# Changing a nanobody against a Devosia DUF167 protein

The target is a DUF167 family protein from an unclassified Devosia, and the sequence shown may be just one domain of it.

Target sequence: MPTSFEPTLPWRIDAAGLTLLVRVLPNAGRTALDEIMVLGDGRAALKLRVAAIPDKNKANDAVIAVLAQAMGISRSALRITSGATARLKTLHIAGDGPVLAARLAAALPASRDKTSH

Its binding site combines an N-terminal loop bearing Phe5, Glu6, Pro7 and Leu9, strand residues such as Ile13 and Ile36, and a nonpolar helical face from Pro98 to Ala105. The binder is a nanobody, numbered sequentially along its chain.

Starting design: QVQLVESGGGLVQAGASLRLSCAASGSSGLRIIIAAGWYRQAPGKQRELVAAIHFFGRETNYADSVKGRFTISRDRAKNMVYLQMNSLKPEDTAVYYCNFLWRYGNQEKESWGQGTQVTVSS

Predicted starting complex, target first:
């Protein structure tokens, strides 16, 4: 029974910082961090809602900008390490891994849906 | 370092409702709670999972015996987990323990509360 509920996180700490898996979802509203979701292969990803952006290489810049702002870190600390042309992207965030994980966790939106009743 | 305090237990009649609460305190800023749950243990029985919830997603897990009657919820900002227990039965009589799963770095740890008694009379 305990092994049937194994929560997964979309980030992992390494010696150089934090690796983060994100799933980019188009949204007519705001660009924002959303909740964590479980992918079909069992991995966890952080959903990012990205406002409709005219073409021209702006989606990756928007991903980096929203994460940097939410975590209170420099954009230069983030790079996309895979999935630059895909909705599922991996980023590396340079810095103190445990501190970065805590900042990211604090930046996730508070629960407000009906499942929190 | 993470200390848990359960509350909300008591003695009620069958068919009544109770709401259990569990608060985590004493944690450092680097400890991240990732899941919480409620377990129960009746006299002479093994501790069993009642319900569990992910702190960063929507995933929940319920024992078959409580599905449709019990609802787990959480408040990430307050480091709290709740169990709404409706349509209580005498078979629900047990000590209820909250459990938090948390991380420091990549290490996973868990903490347990001291328990709160729930007694359901027929």
């Amino acid at each position: 029974m305990p092994t049937s509920f194994e929560p997964t996180l979309p980030w992992r700490i390494d010696a150089a910082g934090l690796t983060l898996l994100v799933r980019v979802l188009p949204n007519a509203g705001r660009t924002a961090l959303d909740e964590i979701m479980v992918l079909g292969d069992g991995r966890a990803a952080l959903k990012l809602r990205v406002a409709a952006i005219p073409d021209k290489n702006k989606a990756n810049d928007a991903v980096i900008a929203v994460l940097a702002q939410a975590m209170g870190i420099s954009r230069s600390a983030l790079r996309i390490t895979s999935g630059a042309t895909a909705r599922l992207k991996t980023l590396h965030i340079a810095g103190d891994g445990p501190v970065l994980a805590a900042r990211l966790a604090a930046a996730l939106p508070a629960s407000r849906d009906k499942t929190s009743h | 370092q993470v200390q848990l305090v359960e509350s909300g237990g008591g003695l009620v009649q069958a068919g009544a409702s109770l709401r259990l609460s569990c608060a985590a305190s004493g944690s450092s800023g680097l400890r991240i709670i990732i899941a919480a749950g409620w377990y129960r243990q009746a006299p002479g029985k093994q501790r069993e999972l009642v319900a569990a919830i992910h702190f960063f997603g929507r995933e929940t897990n319920y024992a078959d015996s409580v599905k449709g009657r019990f609802t787990i919820s959480r408040d990430r900002a307050k480091n709290m987990v709740y169990l709404q227990m409706n349509s209580l039965k005498p078979e629900d009589t047990a000590v209820y323990y909250c459990n938090f799963l948390w991380r420091y770095g990549n290490q996973e740890k868990e903490s347990w509360g001291q328990g709160t008694q729930v007694t359901v009379s027929s």

All structures and changes in binding described here are computed, and none is measured in the lab. Each variant is made from the best design so far and compared with it.

## I32V/G105R

This pair brings a large predicted loss. The binder's Ile32, in CDR1, originally rests on the target's Ala101, Ala102 and Ala105, while Gly105 in CDR3 grazes the target's Ile13. The variant cannot be placed reliably, so its contacts are unknown, and neither change can be singled out.

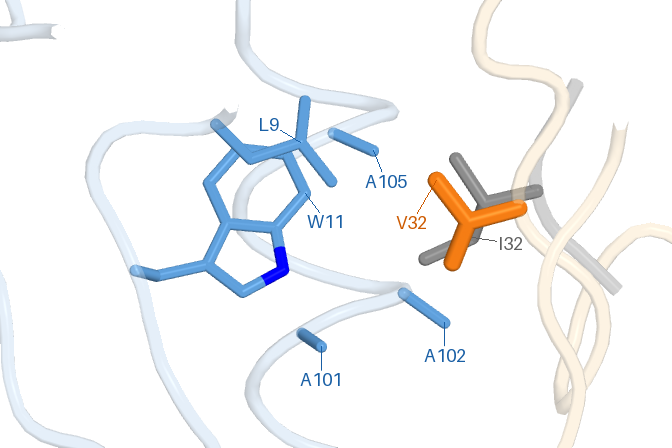
I32V, laid onto the earlier pose, with the old side chain gray, the new one orange and target residues, including Ala101, Ala102 and Ala105, blue. These views use one predicted model apiece and draw its polar contacts as dashes; only those that persist from model to model count as bonds in the text.

## E59H

Predicted affinity is essentially unchanged. Glu59 in CDR2 only skims the target's Phe5 and Val38. Histidine packs against Phe5, but the binder's Arg58 stops packing on the target's Glu35, so the effects may cancel. Glu59 stays.

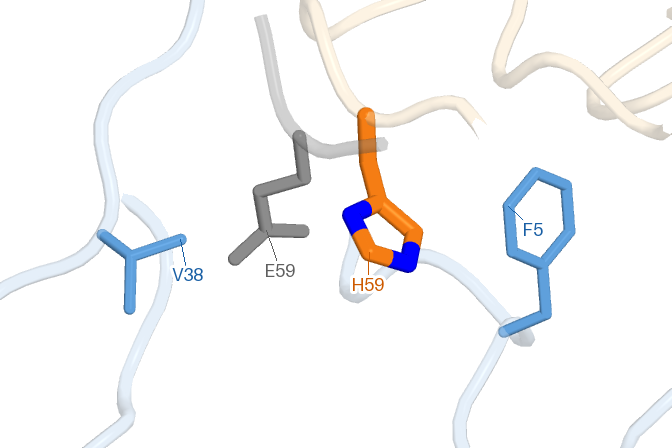
E59H beside the target's Phe5 and Val38.

## A35L/G57Q

Together these give a predicted loss. Ala35 in CDR1 sits against the target's Pro7, and Gly57 in CDR2 lightly touches its Ile36. Both changes add bulk and might crowd the interface, but no dependable pose emerges to show it.

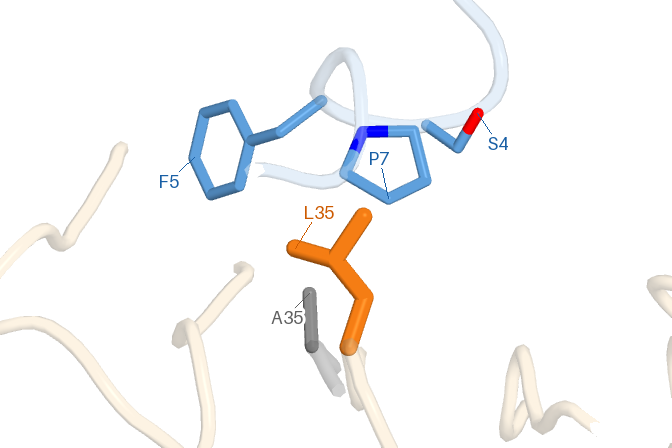
A35L with the target's Ser4, Phe5 and Pro7.

## I32E

Predicted affinity is far lower, and the binder's placement is uncertain. Ile32 covers the alanines of the target's helix, whose methyl groups offer a carboxylate no polar partner. Putting a charge on this nonpolar face is probably costly.

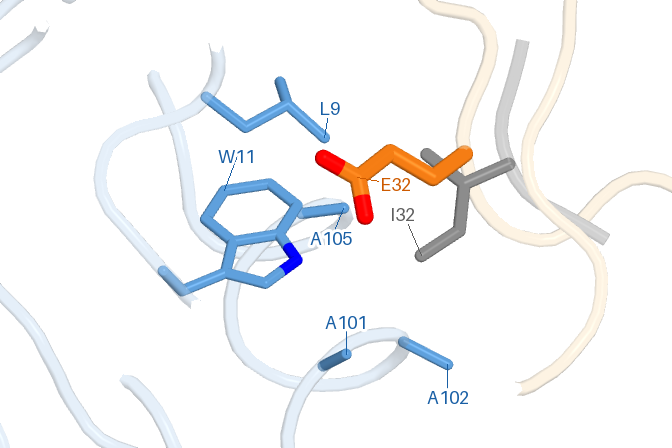
I32E, laid onto the earlier pose, near the target's Ala101, Ala102 and Ala105.

## E108R

The result is a predicted gain. Glu108 in CDR3 lies close to the target's Glu6, setting two negative charges together. Arginine packs on Glu6 and forms a salt bridge with it, and the binder's Arg103 forms one too. Trading repulsion for attraction is the likely benefit, and E108R is carried forward.

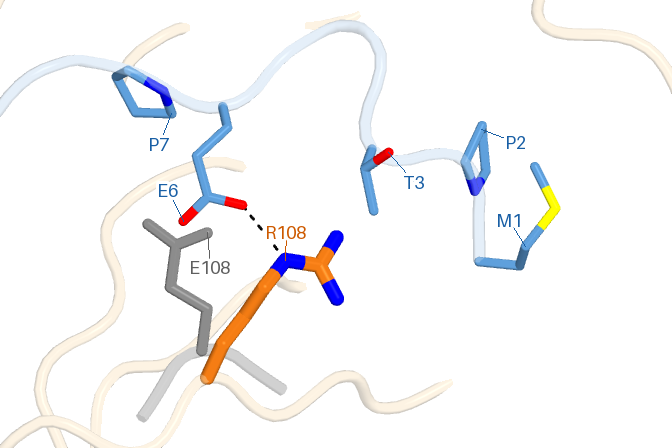
E108R among the target's Thr3, Glu6 and Pro7.

## G105Y

Predicted affinity is higher with tyrosine here. The binder's Gly105 hardly reaches the target's Ile13 and Pro98, whereas the ring packs on both. Covering this nonpolar patch seems to outweigh some packing that CDR1 loses on the helix. G105Y joins E108R in the best design so far.

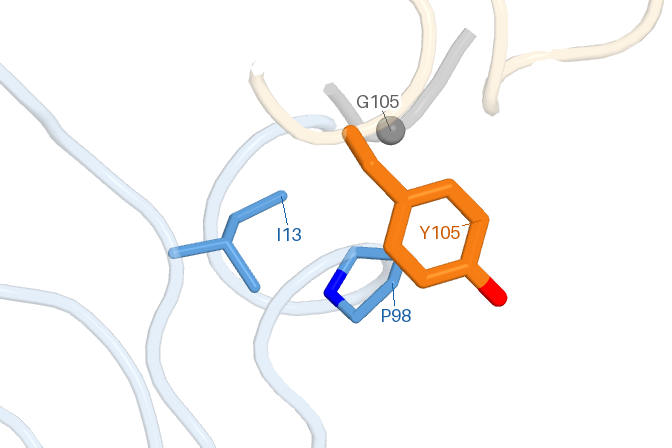
G105Y with the target's Ile13 and Pro98.

## R103Q

Glutamine produces a predicted loss. Arg103 in CDR3 packs on the target's Leu9 and hydrogen-bonds to its Trp11 backbone, despite the nearby like charge of the target's Arg12. Glutamine keeps only the Leu9 contact, suggesting that arginine's reach and hydrogen bonding are worth that repulsion.

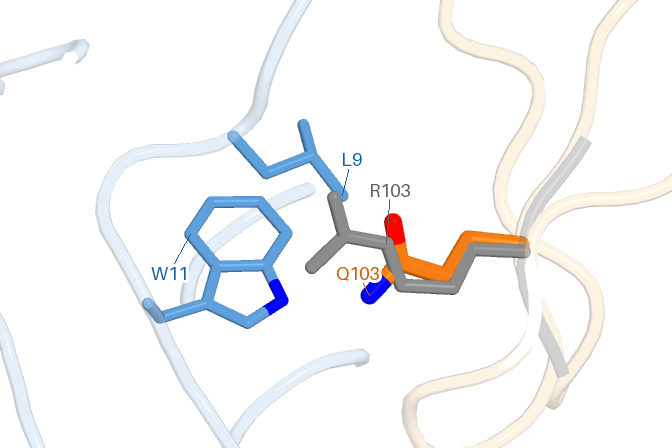
R103Q next to the target's Leu9 and Trp11.

## R108K

There is no real change in predicted affinity. In the best design so far, the binder's Arg108 only brushes the target's Glu6 and Pro7, and lysine does likewise. Either positive side chain appears to serve, and arginine is retained.

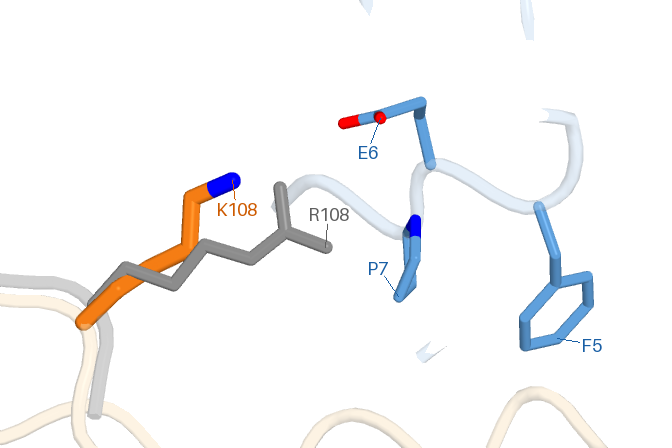
R108K near the target's Phe5, Glu6 and Pro7.

## I53F/F56P

A large predicted loss follows these CDR2 changes, and the binder adopts a different pose. Phe56 packs on the target's Leu9, Ile36, Ala105 and Leu108, with a backbone-to-backbone hydrogen bond to Ile36. Pro56 instead meets the target's Ala102 and Arg103. Ile53 grazes the target's Phe5, while Phe53 finds no lasting contact. Proline restricts the backbone and lacks an amide hydrogen, which could disrupt the Ile36 pairing, but the two changes are not separated.

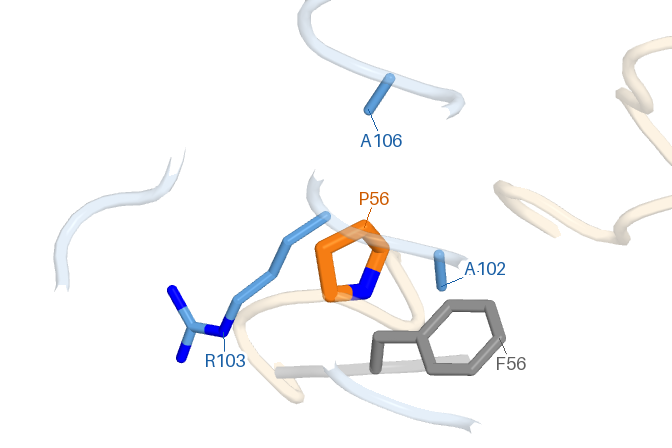
F56P, with the old binder laid onto the new pose, near the target's Ala102, Arg103 and Ala106.

## N106L

Predicted affinity falls. Asn106 in CDR3 lies against the target's Arg12 and Ile13 and hydrogen-bonds to the Ile13 backbone. Leucine keeps only the packing on Ile13. This strand edge seems to favor a polar partner.

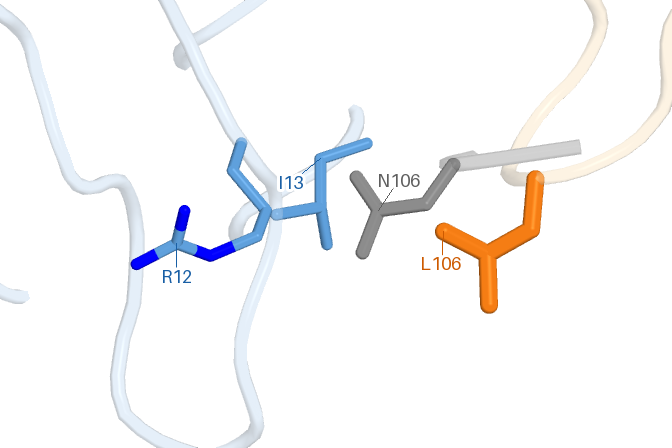
N106L beside the target's Arg12 and Ile13.

## F56Y

This variant is level in predicted affinity. Like phenylalanine, the binder's Tyr56 packs on the target's Leu9, Ile36, Ala105 and Leu108 and preserves the backbone bond to Ile36. The added hydroxyl finds no evident partner, and the change is not kept.

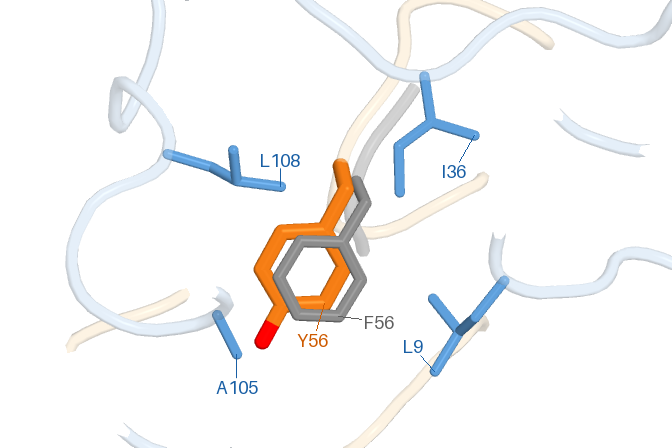
F56Y among the target's Leu9, Ile36, Ala105 and Leu108.

## R108G

Here the predicted loss is large. The binder's Arg108 touches the target's Glu6 and Pro7 only lightly, and glycine makes no stable contact, so contacts alone do not explain the size. Since lysine substitutes well, positive charge near Glu6 may matter. Glycine may also loosen CDR3.

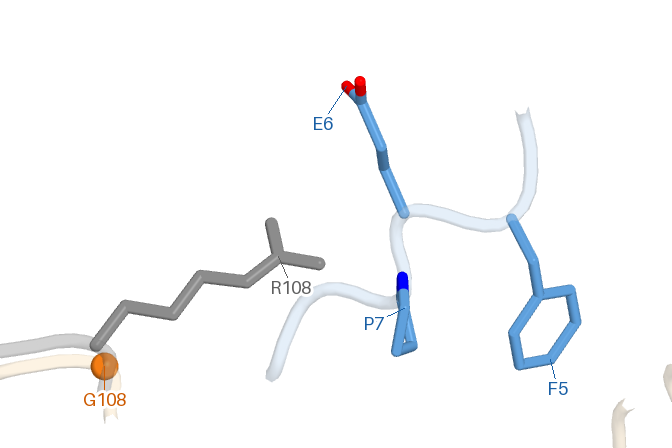
R108G with the target's Phe5, Glu6 and Pro7.

## A35G

Predicted affinity holds about steady. The binder's Ala35 packs on the target's Phe5 and Pro7, while glycine scarcely touches Pro7. The pose shifts and the binder's Leu101 meets Phe5, perhaps compensating for the missing methyl group. Alanine stays.

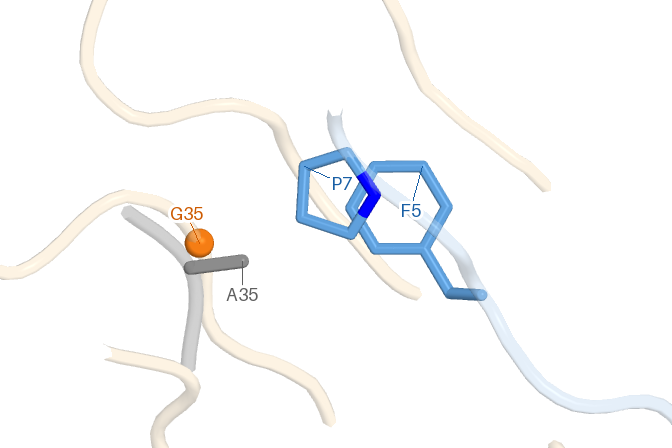
A35G beside the target's Phe5 and Pro7.

## L101R

Neither a gain nor a loss is predicted. Leu101 in CDR3 packs on the target's Pro7. Arginine keeps that contact and adds a salt bridge to Glu6 and a hydrogen bond to the Phe5 backbone. Losses elsewhere, including the bond from the binder's Arg103 to the target's Trp11, may offset these. This variant is set aside.

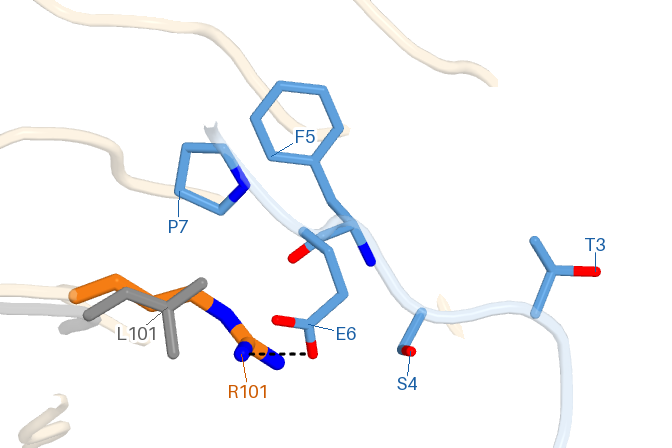
L101R along the target's Phe5, Glu6 and Pro7.

## A35Q

The outcome is a predicted loss. Glutamine packs on the target's Phe5 and Pro7 just as the binder's Ala35 does, so its contacts do not explain the drop. With glycine tolerated, a small side chain may simply fit this nonpolar spot better than a long polar one.

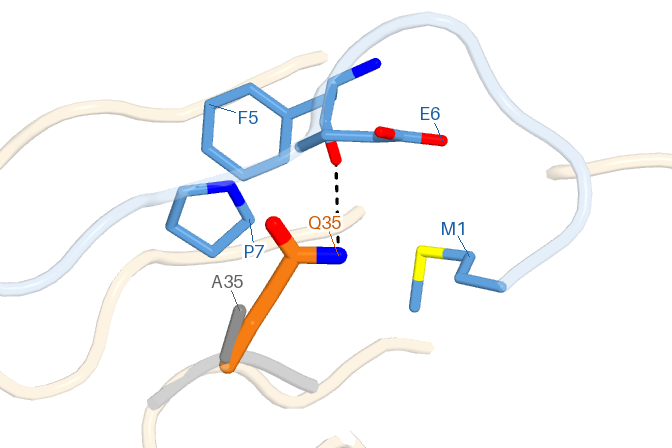
A35Q with the target's Phe5, Glu6 and Pro7.

## F56L/L101R

These changes yield a predicted gain. The binder's Leu56 gives up phenylalanine's contacts with the target's Leu9 and Ala105, but keeps the packing on Ile36 and Leu108 and the backbone bond to Ile36. Arg101 trades leucine's packing on the target's Pro7 for a Glu6 salt bridge and a Phe5 backbone bond. The pose shifts, and CDR1 regains helix contacts.

L101R alone is neutral, so F56L appears to contribute, though whether it needs Arg101 is untested. Both are carried forward.

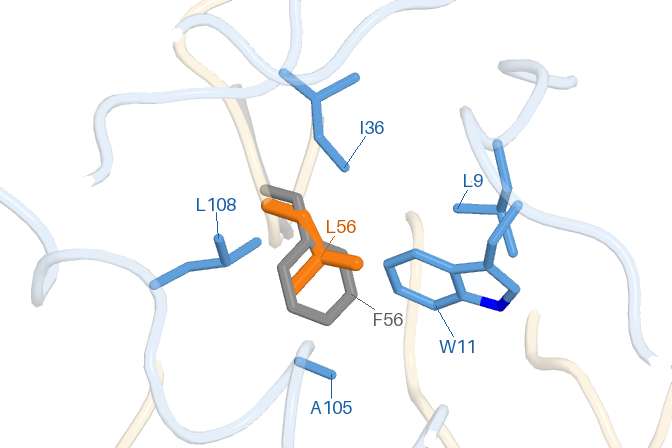
F56L among the target's Leu9, Trp11, Ile36, Ala105 and Leu108.

## A52D

Predicted affinity drops sharply. Ala52 in CDR2 packs on the target's Phe5. Aspartate still touches Phe5 and adds a hydrogen bond to Ser4, but the binder's Arg101 loses its salt bridge to the target's Glu6. That loss, plus a charge pressed against an aromatic ring, probably outweighs the new bond.

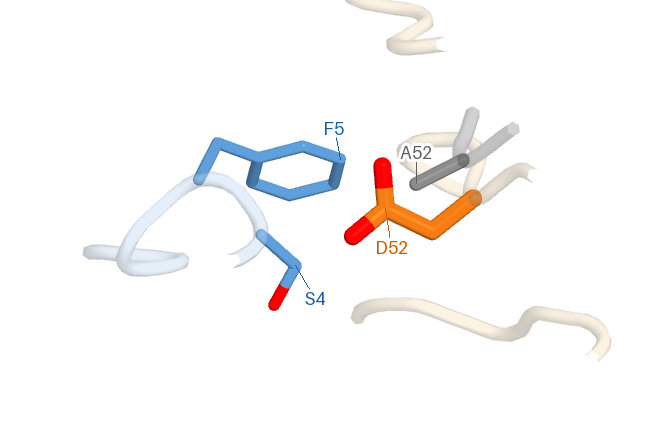
A52D next to the target's Ser4 and Phe5.

## L30F/Y105S

For this pair, predicted affinity is lower. Leu30 in CDR1 packs on the target's Pro98 and Val99, but phenylalanine keeps only Val99. The binder's Tyr105 also rests on Pro98, which serine barely reaches. Both changes uncover Pro98, a plausible cause, though their shares are unknown.

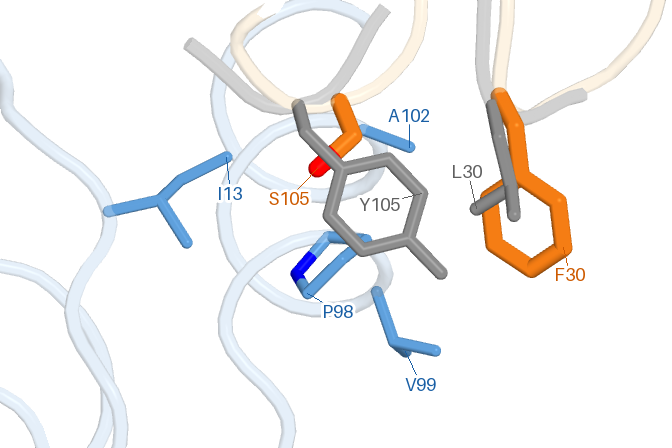
L30F/Y105S with the target's Ile13, Pro98, Val99 and Ala102.

## The final design

The best design overall carries F56L/L101R/G105Y/E108R. Its predicted affinity is far higher than the starting design's, and its interface is modelled with confidence.

Final sequence: QVQLVESGGGLVQAGASLRLSCAASGSSGLRIIIAAGWYRQAPGKQRELVAAIHFLGRETNYADSVKGRFTISRDRAKNMVYLQMNSLKPEDTAVYYCNFRWRYYNQRKESWGQGTQVTVSS

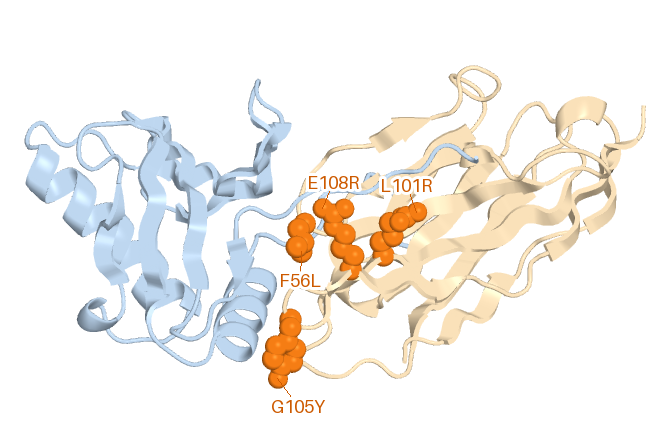
The whole final complex, with the target pale blue, the binder pale orange and side chains that differ from the start as orange spheres.

## What this target wants from a binder

The predictions favor nonpolar cover for the target's helix, with binder Ile32 on its alanines and Leu30 and Tyr105 on Pro98. Near the target's Glu6 they favor positive charge: arginine or lysine at binder position 108, with Arg101 helpful at most in combination with Leu56.

They also favor hydrogen bonds to the target's backbone, from the side chains of the binder's Arg103 and Asn106 and from its main chain at position 56. Leucine, phenylalanine and tyrosine at 56 all preserve that pairing with the target's Ile36 while packing against it. Binder positions 35 and 52, which face the target's Phe5, appear best kept small and uncharged.

The predictions argue against acidic side chains at binder positions 32, 52 and 108, glycine at 108, glutamine at 35 or 103, and leucine at 106. Proline at 56 is suspect, though it is tested only alongside another change.